The target was COMM domain-containing protein 4 from Gamasina mites, or possibly one domain of it. The binding site spanned a helical surface and neighbouring strands, and the binder was a 125-residue nanobody.

Target sequence: MRFKFCGDLDCPDWLLAAISDLAKLSSIKVRWGANFLAQCIADGLTNEDGLSRAKDKLDKLEPEAVSAINEILTLATRNQVEETALVDELQQLGLPREHSTAIGKAYAECRARAAQNLREVFIRRKGSISFRKQCIDGQEFVAARLDNEDFIIPLGLAKILLQDLREARKILETHESGAT

Starting nanobody: QVQLVESGGGLVQAGGSLRLSCAASGRTFSRYTMGWFRQAPGKEREFVAAISSSGGTTYYADSVKGRFTISRDNAKNTVYLQMNSLKPEDTAVYYCAADAGGKYGSGFVIVFGYWGQGTQVTVSS

In silico complex, binder last:
């Protein structure tokens, strides 16, 4: 069975087993773990460093449960799924509604926070920004260049960022006109 | 700071193979996502491939997936790009790049801020 959050592939066997174990935990523990991991990801604490810190801080969750939540968030981000699709697919995999909703909300909040963090970087830089779409591992990304840095941004996050920049520009133009 | 030096470029016939290397200076190499970009004449620099700090996660532009393989050796502070089944459209200057850190980005975004000088790859038909 193929899942959007897995990149239109089957869910890996180890993750299937870990989801079954997540379903046995209280939804409060799953929500807490998902929120913490999502904050780590949004703030740039990713890969082994972020996961290691998460395993230390989330000592009430088994390491496999922490790894499973982190993998779900990472896969969903990489494959640019919408929150509702992630929630639906986690439920199809046997995760209760409250657990699935908790992970979905953490994912959506993480995307919003990441977009806001990126907006601050782009607003502080007065130069022009170039954007190009590029397909990476079968998914659309946006390659953005700003100064000497190249950004590889999931398309869904890039859309949020672009909308935020349009809104910020409108606010600045209105404020300058109103201050007259 | 990270200094990056590419090597292994050259002229090759279509269907051939090349292996690019990028030597990184710095003891922090193992903490960064590394990548390869390329720039053809008259075009903007485009993403080719990236590899996580541990080597456990890779990313490939669709135009190269299945033909190119990125790898790293953290003991040697080196990242590699094995390029097989080369096509004339792969002709470009290839740049090694390192993650600039995610203070303003996130785990959703890879930010490349350190660049090598580039190495020319030319694929003849």
């Amino acid at each position: 069975m193929r899942f959007k959050f897995c990149g239109d592939l089957d869910c890996p066997d180890w993750l299937l087993a870990a989801i079954s174990d997540l379903a046995k935990l209280s939804s409060i523990k799953v929500r807490w773990g998902a929120n913490f991991l999502a904050q780590c990801i949004a703030d740039g604490l990713t890969n082994e460093d972020g996961l290691s810190r998460a395993k230390d801080k989330l000592d009430k969750l088994e390491p496999e449960a922490v790894s499973a939540i982190n993998e779900i968030l990472t896969l969903a981000t990489r494959n640019q799924v919408e929150e509702t699709a992630l929630v639906d697919e986690l439920q199809q995999l046997g995760l209760p509604r409250e657990h699935s909703t908790a992970i979905g909300k953490a994912y959506a909040e993480c995307r919003a926070r990441a977009a806001q963090n990126l907006r601050e970087v782009f607003i502080r830089r007065k130069g022009s920004i170039s954007f190009r779409k590029q397909c990476i591992d079968g998914q659309e990304f946006v390659a953005a260049r700003l100064d000497n840095e190249d950004f590889i941004i999931p398309l869904g996050l890039a859309k949020i960022l672009l909308q935020d920049l349009r809104e910020a520009r409108k606010i600045l133009e209105t404020h300058e006109s109103g201050a007259t | 700071q990270v200094q990056l030096v590419e090597s292994g470029g050259g002229l090759v016939q279509a269907g051939g193979s090349l292996r690019l290397s990028c030597a990184a200076s710095g003891r922090t190499f193992s903490r960064y996502t590394m990548g390869w970009f390329r720039q053809a004449p008259g075009k903007e620099r485009e993403f080719v491939a990236a590899i996580s700090s541990s080597g456990g996660t890779t990313y490939y532009a669709d135009s190269v997936k299945g033909r190119f393989t990125i790898s790293r050796d953290n003991a040697k502070n080196t990242v590699y790009l094995q390029m097989n089944s080369l096509k004339p459209e792969d002709t470009a200057v290839y740049y090694c790049a390192a993650d600039a850190g995610g203070k303003y980005g996130s785990g959703f975004v890879i930010v490349f801020g350190y660049w090598g000088q580039g190495t020319q790859v030319t694929v003849s038909s």

All structures and binding effects described here came from prediction, not from laboratory measurement. Numbering runs sequentially along each chain rather than following an antibody scheme, and residues are the nanobody's unless labelled as the target's. Each mutant was built on and compared with the parent, the best design up to that point.

## Mutant 1

Ser106Thr with Phe112Thr, both in CDR3, was predicted to be strongly deleterious. Ser106 had rested against target Ala42 and Ala114, which threonine only grazed. Thr112 kept the backbone hydrogen bond to target Asp150 but lost the phenyl ring's contact with target Ile152. Reduced nonpolar contact may have been responsible, although neither mutation was tested alone.

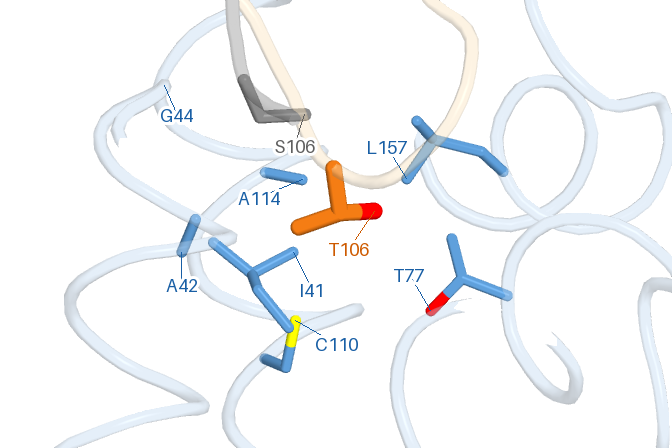
Ser106Thr near target Ala42 and Ala114, with the old side chain gray, the new one orange and target residues blue. Only one of the repeated predictions is pictured each time, with dashes for its possible hydrogen bonds; some don't hold up in repeat predictions, and the text doesn't count them.

## Mutant 2

Ser106Asp was predicted to be neutral. Aspartate gave up the contacts with target Ala42 and Ala114 and merely brushed target Thr46, suggesting that serine had contributed little. The starting design remained the parent.

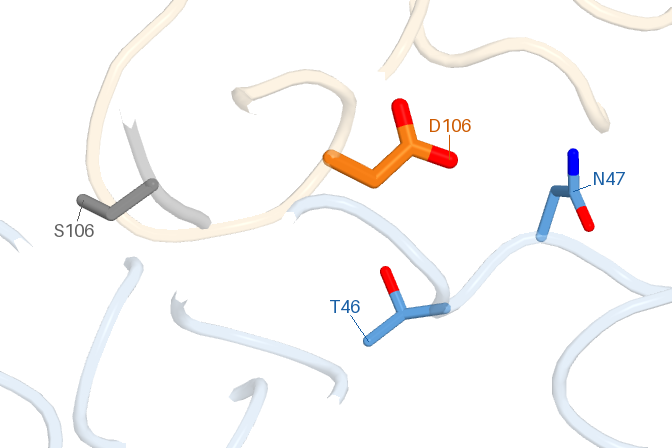
Ser106Asp near target Thr46 and Asn47, with the parent superposed on the mutant complex.

## Mutant 3

Tyr104Asn and Phe108Ala in CDR3 left predicted binding about the same and were not retained. Asn104 had little of tyrosine's contact with target Val121. Phe108 had lain against target Ile41, Thr77, Cys110, Arg111 and Ala114, whereas alanine kept only Thr77. The contacts did not explain why losing both rings was tolerated.

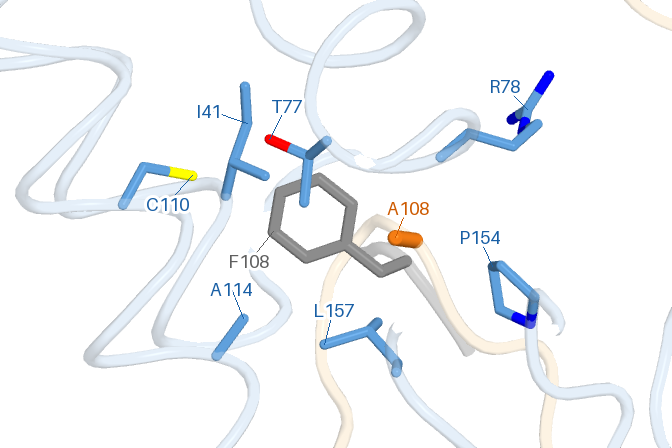
Phe108Ala among target Ile41, Thr77, Cys110 and Ala114.

## Mutant 4

With Thr33Leu in CDR1, Thr57Glu and Thr58Glu in CDR2, and Val111Trp in CDR3, predicted affinity fell sharply. In the parent, Thr33 had no stable contact, Thr57 and Thr58 met target Arg78, and Val111 lay against target Glu149 and Phe151. The mutant could not be placed reliably on the target, so crowding by tryptophan was only one possible cause.

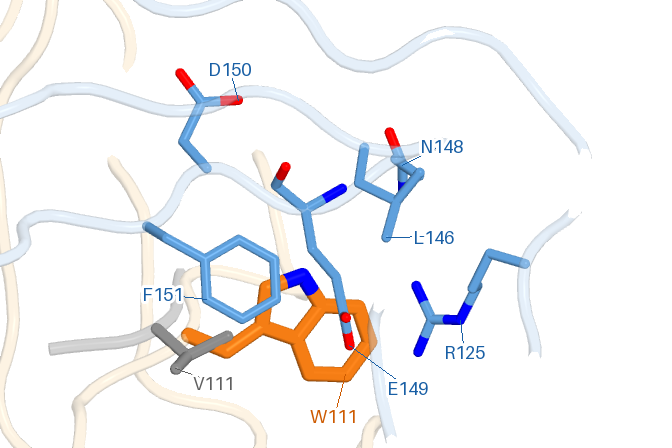
Val111Trp near target Glu149 and Phe151, with the mutant superposed on the parent complex.

## Mutant 5

Ser106Ile was predicted to be beneficial and became the parent. Where serine had touched target Ala42 and Ala114, isoleucine settled against the helix bearing target Asn117, Leu118 and Val121. Its larger hydrocarbon side chain probably suited this partly nonpolar patch. Neighbours in CDR3 also gained: Lys103 formed a salt bridge with target Glu149, Tyr104 contacted the same glutamate, and Gly107 made a backbone hydrogen bond with target Ala42.

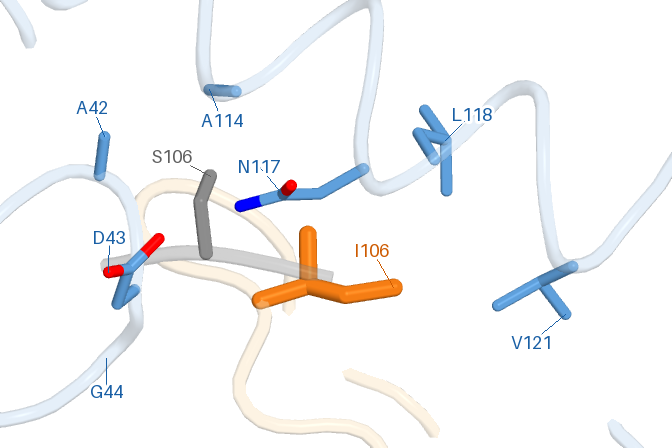
Ser106Ile beside target Asn117, Leu118 and Val121.

## Mutant 6

Predicted binding was weaker with Lys103Leu and Tyr104Asp. Leucine could not maintain the salt bridge to target Glu149. Tyr104 had contacted target Val121 and Phe151 and hydrogen-bonded to target Arg125 and Glu149, while aspartate bonded to target Thr46 instead. Removing a positive charge and adding a negative one plausibly disfavoured the loop's position beside Glu149.

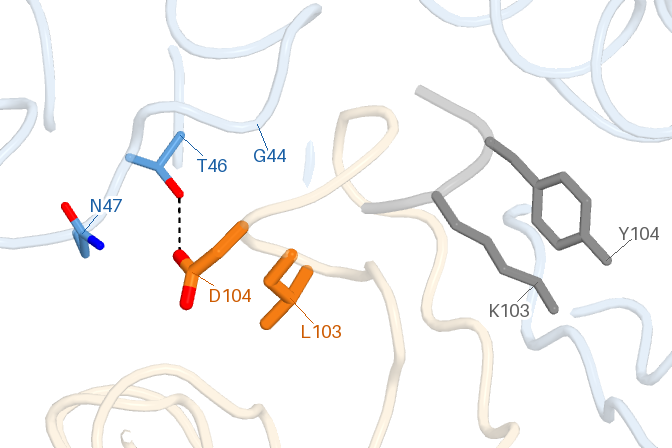
Tyr104Asp and Lys103Leu near target Gly44, Thr46 and Asn47, with the parent superposed on the mutant complex.

## Mutant 7

The CDR3 mutation Ile110Leu was predicted to be neutral and was not kept. Leucine preserved the backbone hydrogen bond with target Ile152 and added side-chain contact with it. Phe112 lost its own contact with that residue, and Ile106 left target Val121, so gains and losses may have cancelled.

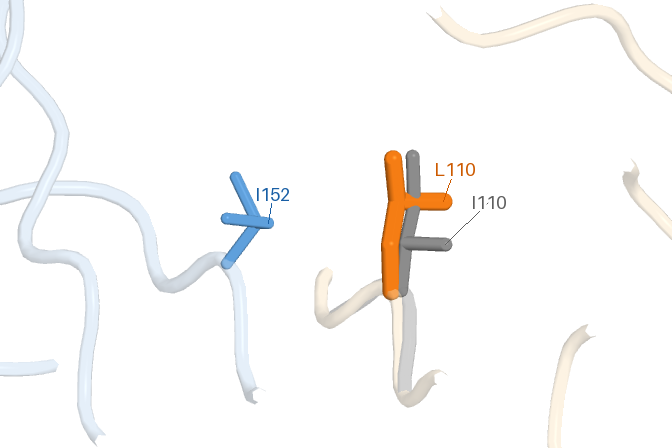
Ile110Leu beside target Ile152.

## Mutant 8

Val111Asn lowered predicted affinity. Valine had touched target Glu149 and Phe151, but asparagine retained only Phe151, and Phe112 lost contact with target Ile152. A polar amide was probably a poorer partner than valine for the aromatic ring of Phe151.

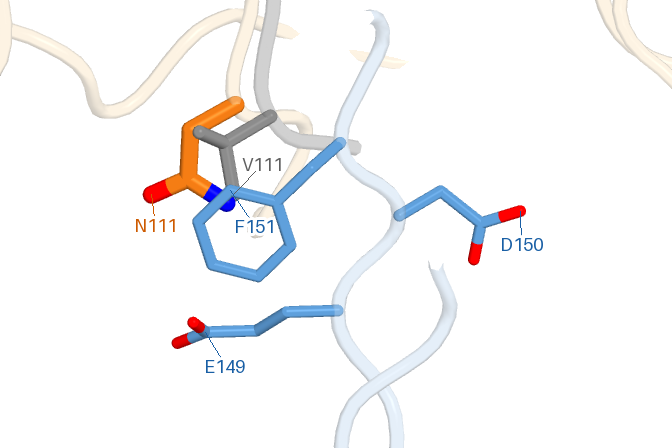
Val111Asn beside target Glu149, Asp150 and Phe151.

## Mutant 9

Ile106His was predicted to be deleterious. Histidine left target Asn117, Leu118 and Val121 and only skimmed target Ile41, Gly44 and Thr46. The Lys103 salt bridge and Gly107 hydrogen bond that had arrived with isoleucine also disappeared, supporting the inference that an aliphatic side chain here helped to seat the loop.

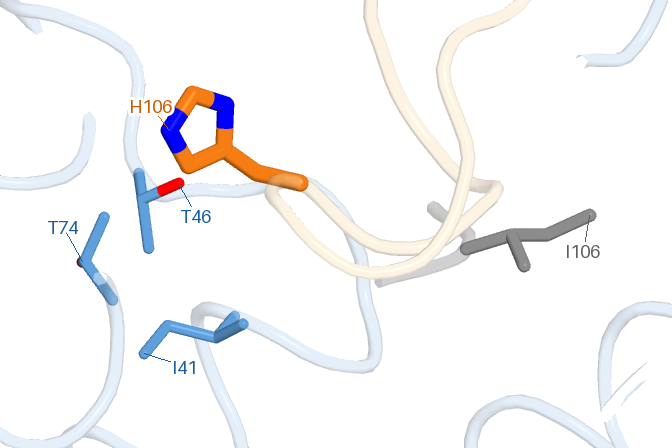
Ile106His near target Ile41, Thr46 and Thr74, with the parent superposed on the mutant complex.

## Mutant 10

Combining Tyr59Pro in CDR2 with Lys103Arg, Phe112Leu and Gly113Arg in CDR3 made predicted binding much weaker. Both arginines formed salt bridges with target Glu149, and Pro59, like tyrosine, made only marginal contact. However, Leu112 lost contact with target Ile152, the nanobody shifted, and framework Phe37 lost contact with target Asp150. The added charge pairing evidently did not offset the disruption, which could not be assigned to one mutation.

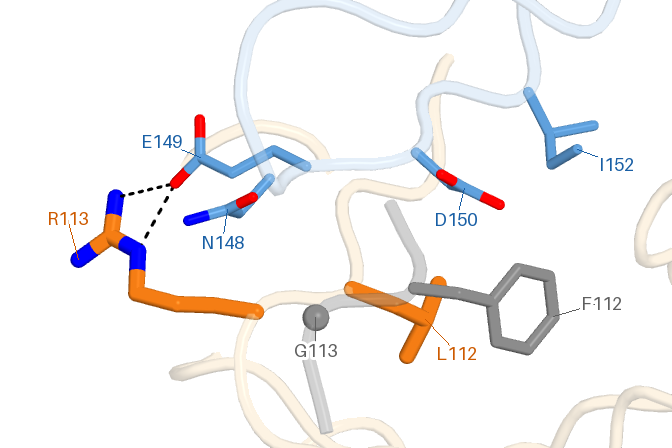
Phe112Leu and Gly113Arg near target Glu149, Asp150 and Ile152.

## Mutant 11

Phe108Lys together with Val111Asn was predicted to be highly deleterious. Lysine abandoned the pocket lined by target Ile41, Ala42, Thr77, Cys110 and Ala114 for target Phe141. Asn111 hydrogen-bonded to target Glu149, but the Lys103 salt bridge was lost. Because Val111Asn alone had cost less, lysine probably added to the penalty, as expected for a charge at a largely nonpolar site.

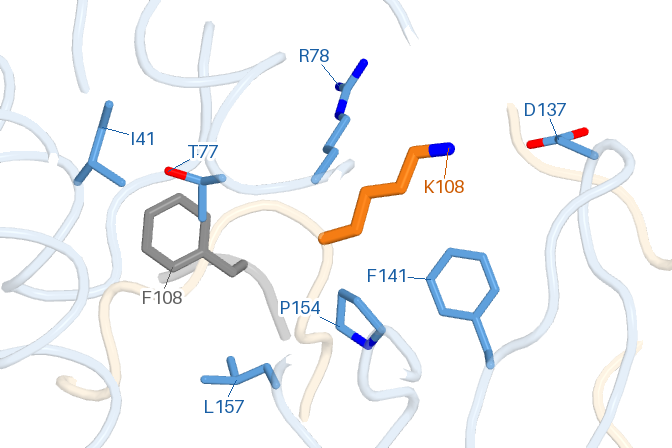
Phe108Lys near target Ile41, Thr77 and Phe141.

## Mutant 12

Tyr59Phe, Gly105Leu, Gly107Phe and Gly113Phe caused a large fall in predicted affinity. Positions 59 and 105 stayed peripheral, and Phe113 gained contact with target Glu149. Phe107 met target Ile41 but lacked glycine's backbone bond to target Ala42, and Ile106 lost target Val121. Replacing these glycines with bulky residues may have restricted the shape of CDR3.

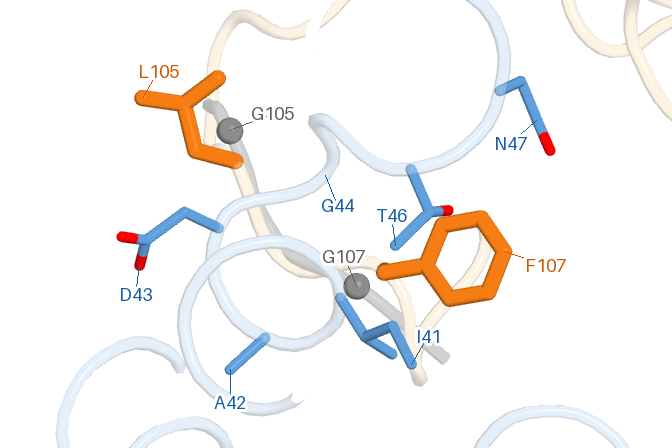
Gly107Phe and Gly105Leu near target Ile41, Ala42, Asp43 and Gly44.

## Mutant 13

Predicted binding was far weaker for Tyr59His, Tyr104Gln, Val109Trp and Phe112Arg. In the parent, Tyr104 bonded to target Arg125 and Glu149, Val109 fitted against target Phe151 and Ile153, and Phe112 touched target Ile152. No dependable bound arrangement emerged for the mutant, so extra bulk or charge along the target strand remained a tentative explanation.

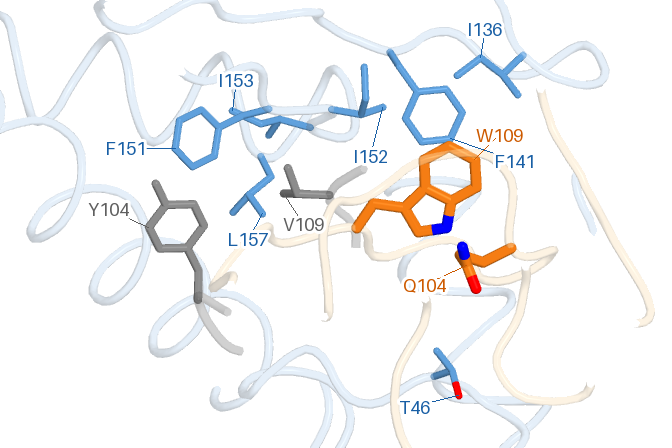
Val109Trp and Tyr104Gln with target Thr46, Phe151, Ile152 and Ile153.

## Mutant 14

Thr58Glu, Phe108Leu, Ile110Leu and Val111Ile raised predicted affinity, and all passed into the new parent. Glu58, like threonine, scarcely reached target Asp137. Leu108 occupied phenylalanine's pocket, keeping target Thr77, Cys110 and Ala114 while trading target Ile41 and Ala42 for Arg111. Leu110 added side-chain contact with target Ile152, which Phe112 no longer touched, and Ile111 stayed on target Phe151. The CDR3 changes preserved nonpolar character and may have refined the fit. Ile110Leu alone had been neutral, so the gain presumably required at least one of the others.

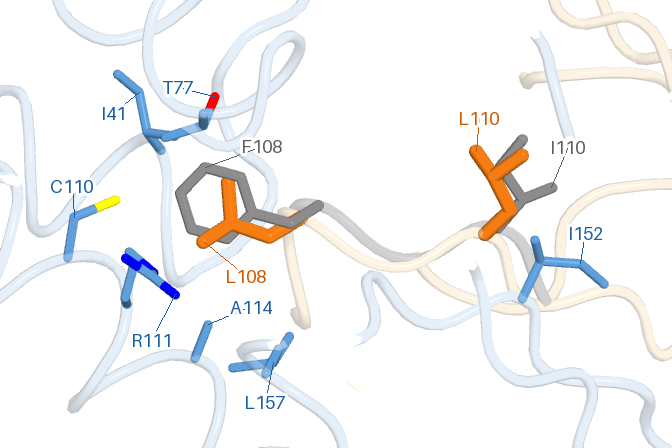
Phe108Leu and Ile110Leu with target Thr77, Cys110, Arg111, Ala114 and Ile152.

## Mutant 15

Lys103His with Phe112Tyr was predicted to be strongly deleterious. Histidine, shorter than lysine and mostly uncharged, lost the salt bridge to target Glu149 and found no lasting partner. Tyr112 kept the backbone bond to target Asp150. The missing salt bridge was the clearest change, but a cost from the added hydroxyl could not be excluded.

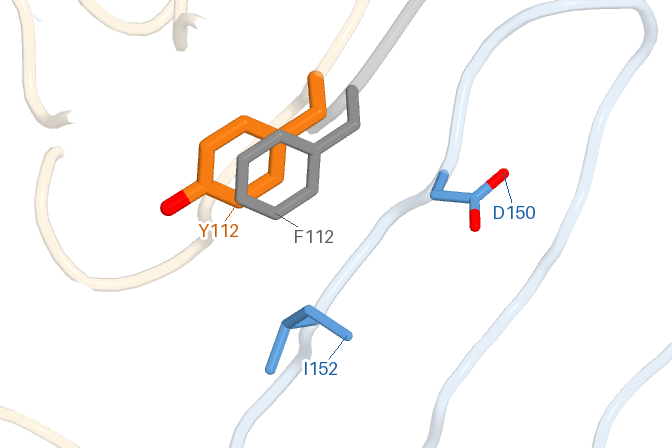
Phe112Tyr beside target Asp150 and Ile152.

## Mutant 16

Predicted binding was stronger with Thr57Asp and Gly113Ala, and both were retained. Thr57 had simply rested against target Arg78, whereas aspartate formed a salt bridge with it. Alanine's methyl group firmed up glycine's slight contact with target Glu149. In addition, Glu58 gained a backbone hydrogen bond involving target Arg78, framework Arg45 bonded to target Asn148, and Ile106 regained target Val121. Charge complementarity and closer packing could both have contributed.

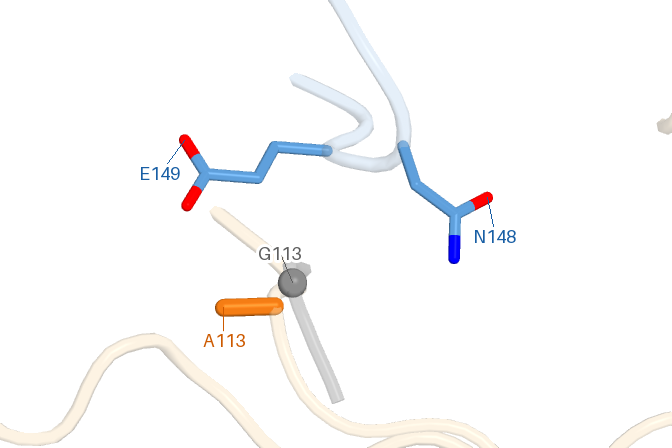
Gly113Ala beside target Asn148 and Glu149.

## Final design and target preferences

Mutant 16 was the best design overall, with a confidently modelled interface and much stronger predicted binding than the starting nanobody. It carried Thr57Asp, Thr58Glu, Ser106Ile, Phe108Leu, Ile110Leu, Val111Ile and Gly113Ala.

Final nanobody: QVQLVESGGGLVQAGGSLRLSCAASGRTFSRYTMGWFRQAPGKEREFVAAISSSGGDEYYADSVKGRFTISRDNAKNTVYLQMNSLKPEDTAVYYCAADAGGKYGIGLVLIFAYWGQGTQVTVSS

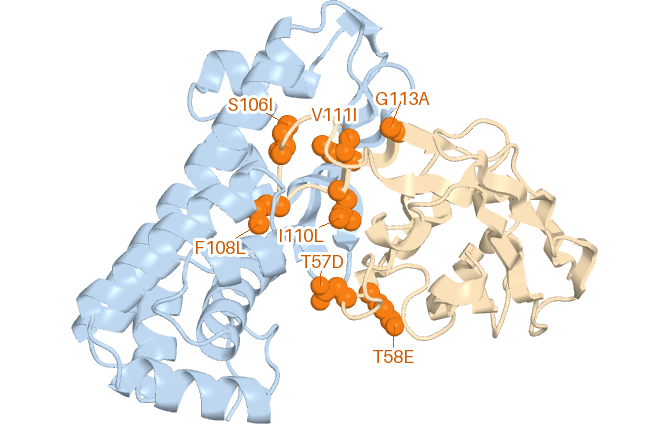
The final complex, with the target pale blue, the nanobody pale orange and side chains differing from the start as orange spheres.

The predictions favoured a CDR3 that set aliphatic side chains against both the helices and the strand. Isoleucine at 106, facing target Leu118 and Val121, was the only beneficial mutation shown in isolation. Leucine suited the pocket at 108, although alanine had been tolerated in an earlier background. Val109 and valine or isoleucine at 111 covered target Phe151, while leucine or isoleucine at 110 and Phe112 paired through their backbones with target Ile152 and Asp150.

Around this core, the favoured designs placed Lys103, Tyr104 and a small residue at 113 beside target Glu149, and Asp57 opposite target Arg78. Unmutated framework residues supplied further salt bridges: Glu44 with target Arg145, Arg45 with target Asp150, and Lys65 with target Asp137.

The predictions disfavoured histidine at 106, asparagine at 111 and probably lysine at 108. Replacing Lys103 or Phe112, or adding bulk at 105, 107, 109 or 113, also accompanied weaker predicted binding, although these changes were tested only in combinations.